Editing a nanobody against a Dehalococcoides putative phosphoribosyltransferase

The target was a putative phosphoribosyltransferase from Dehalococcoides.

Target sequence: MKLLHQSLKDTLLDLVFPQQCLVCSKEGKLFCAQCSDSLSYITPPVCTLCGHHTGDDGVCPQCMSGKIHLDGLRSVFNFEGGIAQAIYALKYHNLRSVAPLLGTFLADYLKQNPIPADIVVPVPIHHSRLKYRGYNQSLLLARELCLHTGLKLDEHWLERSLSSAPQARAKSRTERLENVKNAFIFKYPTTTTPRVIIIDDVATTGATLNACAATLKEAGALSVWGLTIARER

Starting nanobody, numbered sequentially along the chain: EVQLLESGGGEVQPGGSLRLSCAASGFTLSDYWTHWYRQAPGKQREWVSTISYRGYKIYAESVKGRFTISRDNAKNTLYLQMSSLRAEDTAVYYCARADDDDGGEIVWGQGTLVTVKP

Every structure and binding outcome here was predicted by computation, and none was measured.

The first mutant, I58H in CDR2, was predicted to weaken binding. The isoleucine had rested against A84 and Y88 on a target helix, and with histidine the nanobody could not be placed reliably. A polar ring probably suited this nonpolar patch less well than an aliphatic side chain.

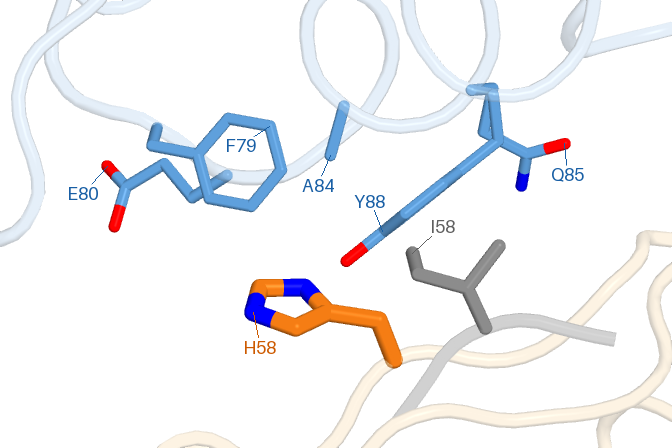
I58H near target F79, A84 and Y88, with the old side chain in gray, the new one in orange and target residues in blue. Each close-up shows one of several predicted models, with close polar atoms joined by dashes; some don't hold up in repeat predictions, and the text doesn't count them.

S52N in CDR2 with E105D in CDR3 was computed to be unfavorable against the reference, still the starting design. Binder S52 had hydrogen-bonded to target E232, and binder E105 had lain against target H126. The mutant gave no dependable complex. Either a larger side chain at 52 or a shorter one at 105 could have spoiled the fit.

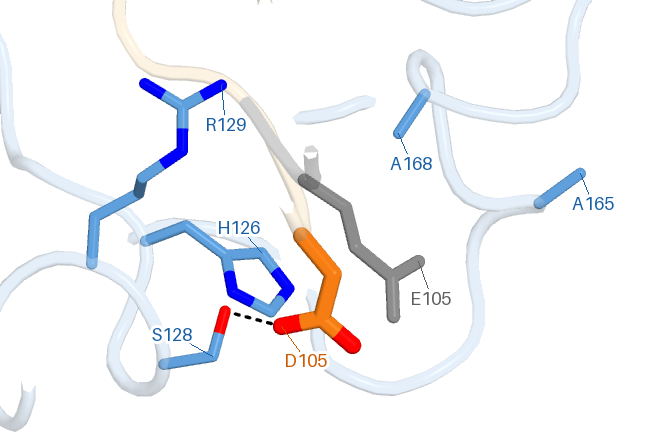
E105D beside target H126, R129 and A168.

With D100F and G104W, both in CDR3, the modelled interaction got weaker. The aspartate had formed a salt bridge with target R129 and hydrogen bonds to target Y92 and, through its own backbone, K91. The glycine backbone had also bonded to R129. No clear binding mode emerged, perhaps because large rings fitted poorly into this polar network.

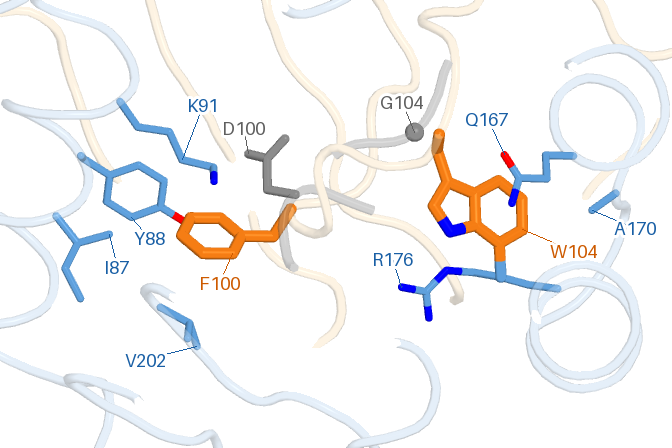
D100F and G104W among target Y88, K91, Q167 and R176.

Y56K in CDR2 with D101T in CDR3 was inferior by the score. The tyrosine had covered target F79, E80 and A84 and bonded to the backbone of G81, while the aspartate had bonded to the side chain and backbone of target T204. The mutant's placement was uncertain. Losing either the flat ring or the carboxylate might have been responsible.

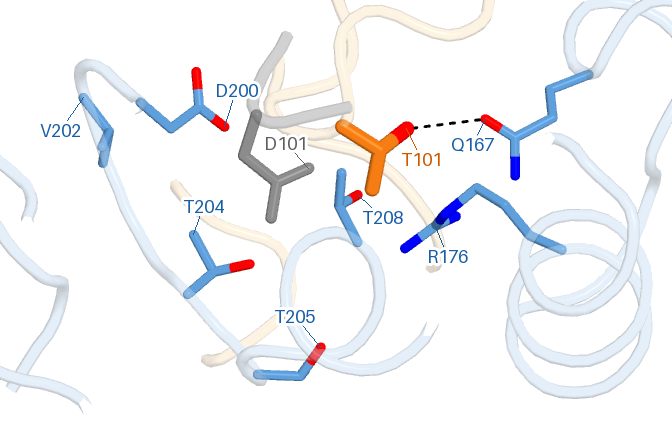
D101T near target V202, T204, T205 and T208.

Pairing Y56R with G104D was predicted to weaken binding. These edits replaced the tyrosine on the target's F79 patch and the glycine whose backbone met target R129, and no trustworthy structure resulted. Arginine, like lysine, may have been a poor substitute for the ring, although neither was tried alone.

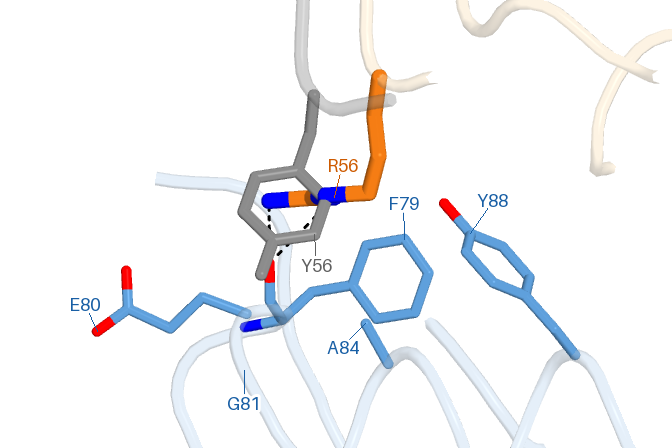
Y56R beside target F79, E80, G81 and A84.

The single edit D101Q was computed to be unfavorable. The aspartate had hydrogen-bonded to target T204, and the glutamine mutant found no convincing position on the target. This suggested that the site preferred a short, charged acceptor to a longer neutral amide.

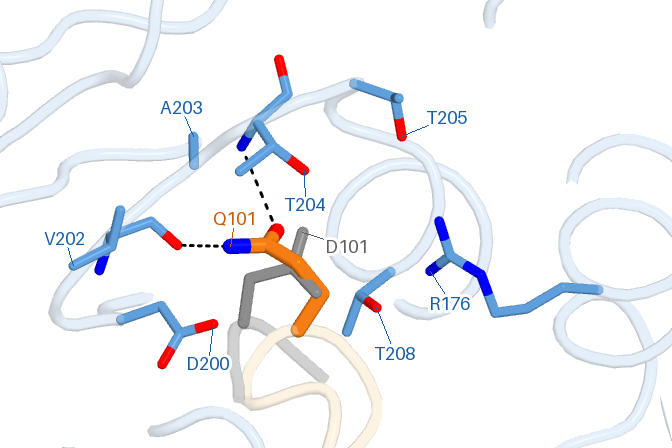
D101Q near target D200, T204, T205 and T208.

R54I in CDR2 made the modelled interaction weaker, so the starting design remained the reference. The arginine had lain along target E232 and R233 and bonded to the R233 backbone. The mutant's contacts could not be assigned, but an isoleucine side chain donates no hydrogen bond and offers no positive charge to an acidic neighbor, which may have explained the loss.

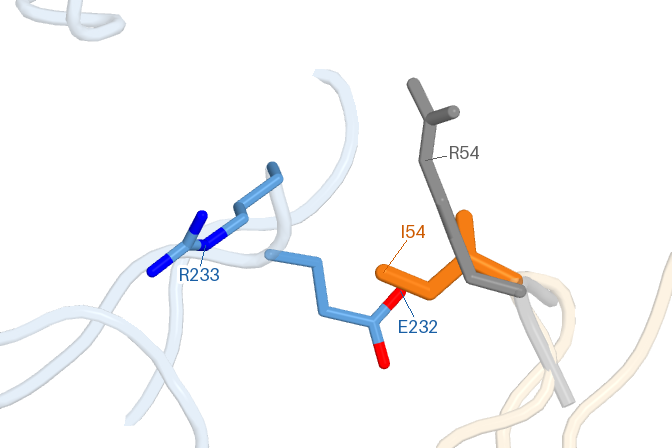
R54I beside target E232 and R233.

Y32F with W33F, both in CDR1, was predicted to strengthen binding greatly, and this mutant became the reference. Binder Y32 had bonded to the backbone of target A170 and leaned on target R176. F32 gave up that bond, kept R176 and touched target S172. Binder W33 had contacted target F79, Y88, V202, T204 and E232, hydrogen-bonding to the last. The smaller F33 retained only the packing against F79, T204 and E232.

Contacts also shifted elsewhere. Binder Y37 left target Y132 for a hydrogen bond to target Y92, and binder R45 lost its backbone bond to Y132. Binder D100 gained a hydrogen bond to target Y88 and a salt bridge with target K91. Smaller rings may have let the whole nanobody settle better, but neither edit could be credited separately.

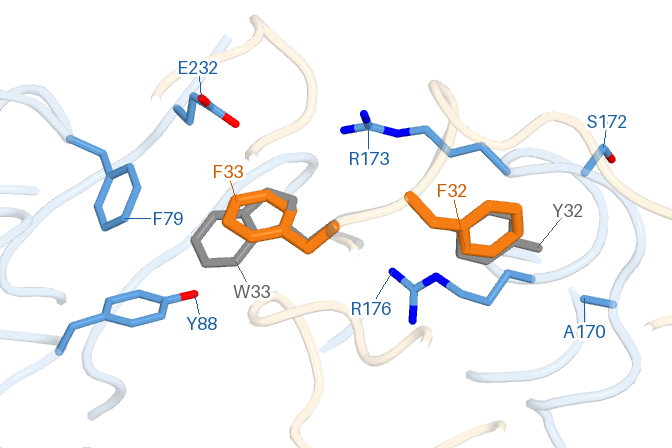
Y32F and W33F among target F79, Y88, S172, R176 and E232.

I106R in CDR3 was superior by the score and was carried forward. Both side chains lay against target R129, so the edit brought like charges together, and the local contact did not explain the gain. Rearrangement may have contributed. The binder's W47 backbone bonded to target Y132, binder D100 switched its hydrogen bond from target Y88 to T204, and binder D101 gained a salt bridge with target R160. Meanwhile, binder R45 lost its packing against Y132, and binder D99 its backbone bond to R129.

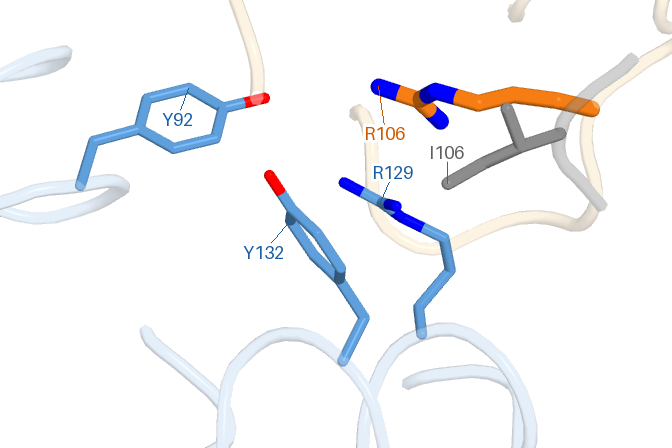
I106R beside target Y92, R129 and Y132.

D100Q left predicted binding essentially unchanged and was not kept. The aspartate had hydrogen-bonded to target T204, whereas glutamine only grazed target R176, N179, V180 and T208. Binder R54 gained a bond to the backbone of target R233, and binder D102 lost its bond to target Y92. The carboxylate at 100 therefore seemed dispensable in this background.

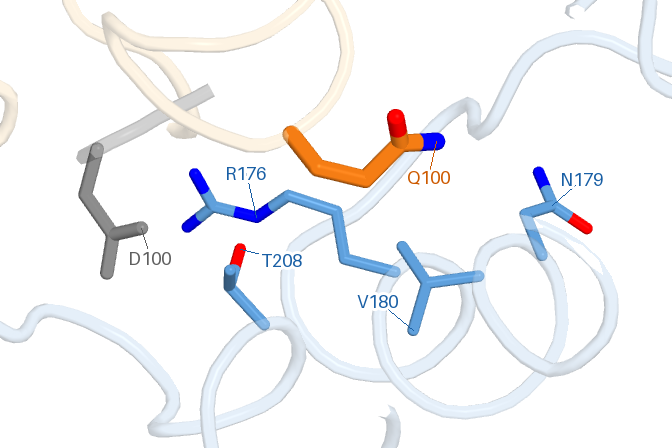
D100Q near target R176, N179, V180 and T208, with the old binder laid onto the new pose.

D100L with G103W, both in CDR3, made the modelled interaction far weaker. In the reference, the aspartate had bonded to target T204, and the glycine backbone to target R160 and the backbone of target H126. The mutant had no credible bound arrangement. Glycine allows a close backbone approach that tryptophan could have blocked, though a nonpolar leucine at 100 may also have been costly.

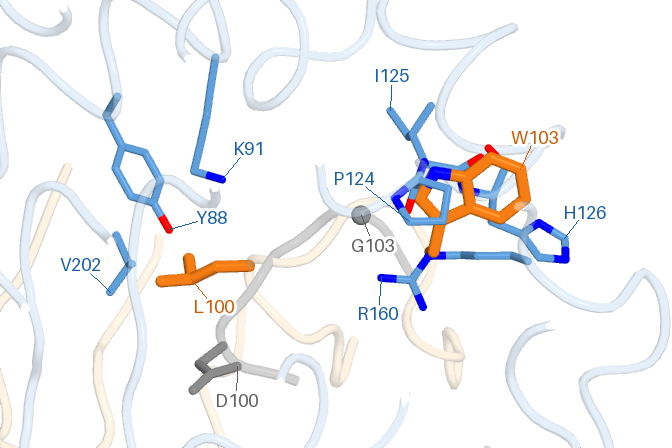
G103W and D100L near target Y88, K91, H126 and R160, with the mutant laid onto the earlier design's pose.

D102E with R106Y, again in CDR3, was computed to be about neutral, and the reference stood. The aspartate had formed salt bridges with target K91, R129 and R133 and a hydrogen bond to target Y92. Glutamate kept only the K91 bridge and bonded to target Y88. At binder position 106, tyrosine still lay against R129, removed the charge repulsion and bonded to Y92. Gains at one position may have offset losses at the other.

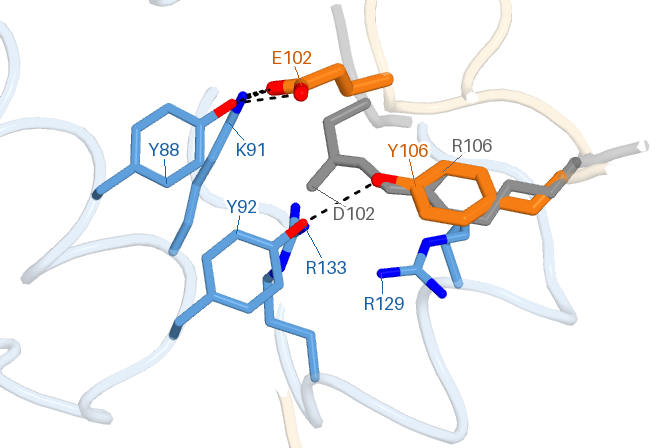
D102E and R106Y among target Y88, K91, Y92, R129 and R133.

G104D, this time alone, was predicted to weaken binding and was dropped. Glycine had only brushed target H126, R129 and R160, whereas aspartate formed a salt bridge with R160. However, binder D101 lost its own bridge to R160 and turned to target Y88 and K91. Binder D100 lost its bond to target T204 and came near the like-charged target D200, and binder W47 lost its bond to target Y132. The added acid apparently competed for an occupied partner and disturbed the loop, so a new salt bridge had to be weighed against what it displaced.

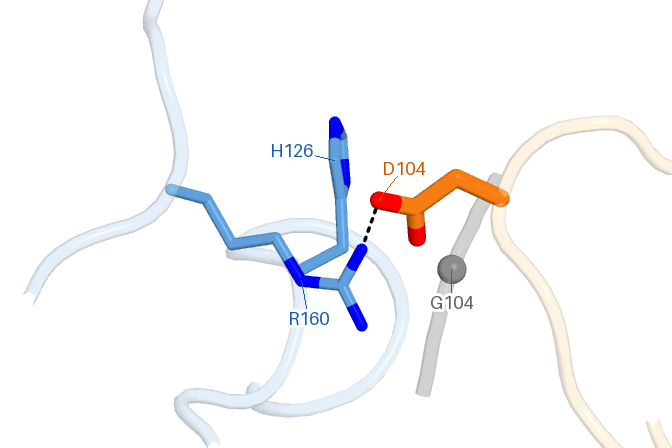
G104D beside target H126 and R160.

With Y53T in CDR2, the modelled interaction got stronger, and the edit was kept. Tyrosine had rested against target R173, T204 and R233 while its backbone bonded to target E232. Threonine gave up that packing, preserved the backbone bond and added a side-chain hydrogen bond to E232. Binder R45 also regained its backbone bond to target Y132. A hydroxyl held close to the backbone probably served this glutamate better than a long aromatic side chain.

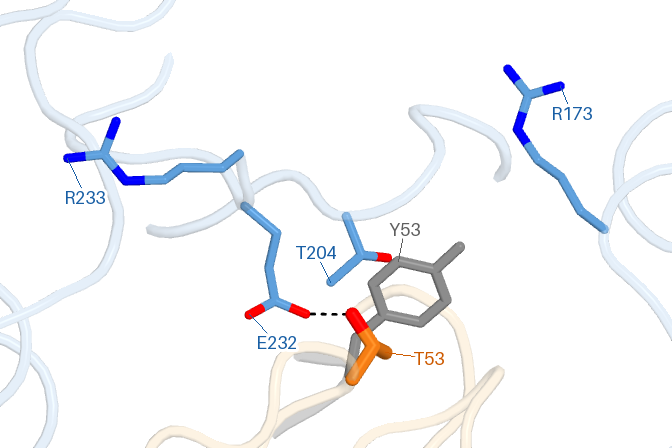
Y53T near target R173, T204, E232 and R233.

The best design combined Y32F, W33F, Y53T and I106R. It was far superior to the start by the score, and its interface was predicted with confidence.

Final sequence: EVQLLESGGGEVQPGGSLRLSCAASGFTLSDFFTHWYRQAPGKQREWVSTISTRGYKIYAESVKGRFTISRDNAKNTLYLQMSSLRAEDTAVYYCARADDDDGGERVWGQGTLVTVKP

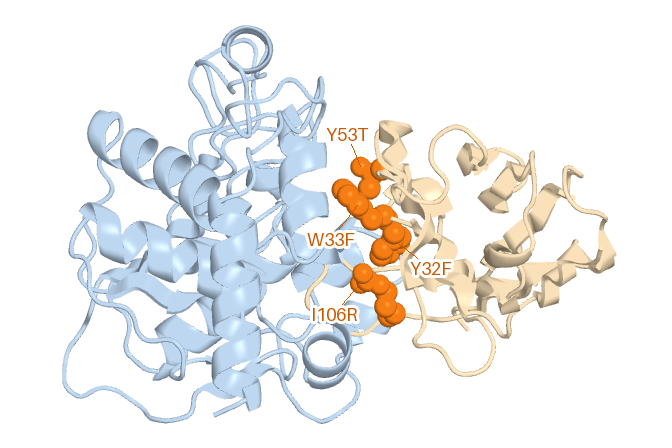
The final complex, with the target in pale blue, the binder in pale orange and the side chains changed from the start as orange spheres.

Overall, the predictions favored a binder with compact packing groups and a polar CDR3. Phenylalanines at binder positions 32 and 33 were favored as a pair, facing target R176 and F79 respectively. Binder Y56 and I58 supplied aromatic and aliphatic cover for the target patch around F79, A84 and Y88, while framework Y37 and W47 met target Y92 and Y132. Around target E232, the preferred binder residues were the small hydroxyl-bearing S52 and T53, with arginine retained at 54.

In CDR3, the predictions favored aspartate at 101 facing target R160, an acid at 102 facing target K91 and the nearby arginines, and glycines at 103 and 104. Binder position 100 tolerated glutamine, and 106 did better with arginine than isoleucine despite its basic neighbors. The predictions argued against histidine at 58, isoleucine at 54, glutamine at 101 and an extra acid at 104. On the weaker evidence of paired edits, they also disfavored basic residues at 56 and bulky nonpolar residues at 100, 103 and 104.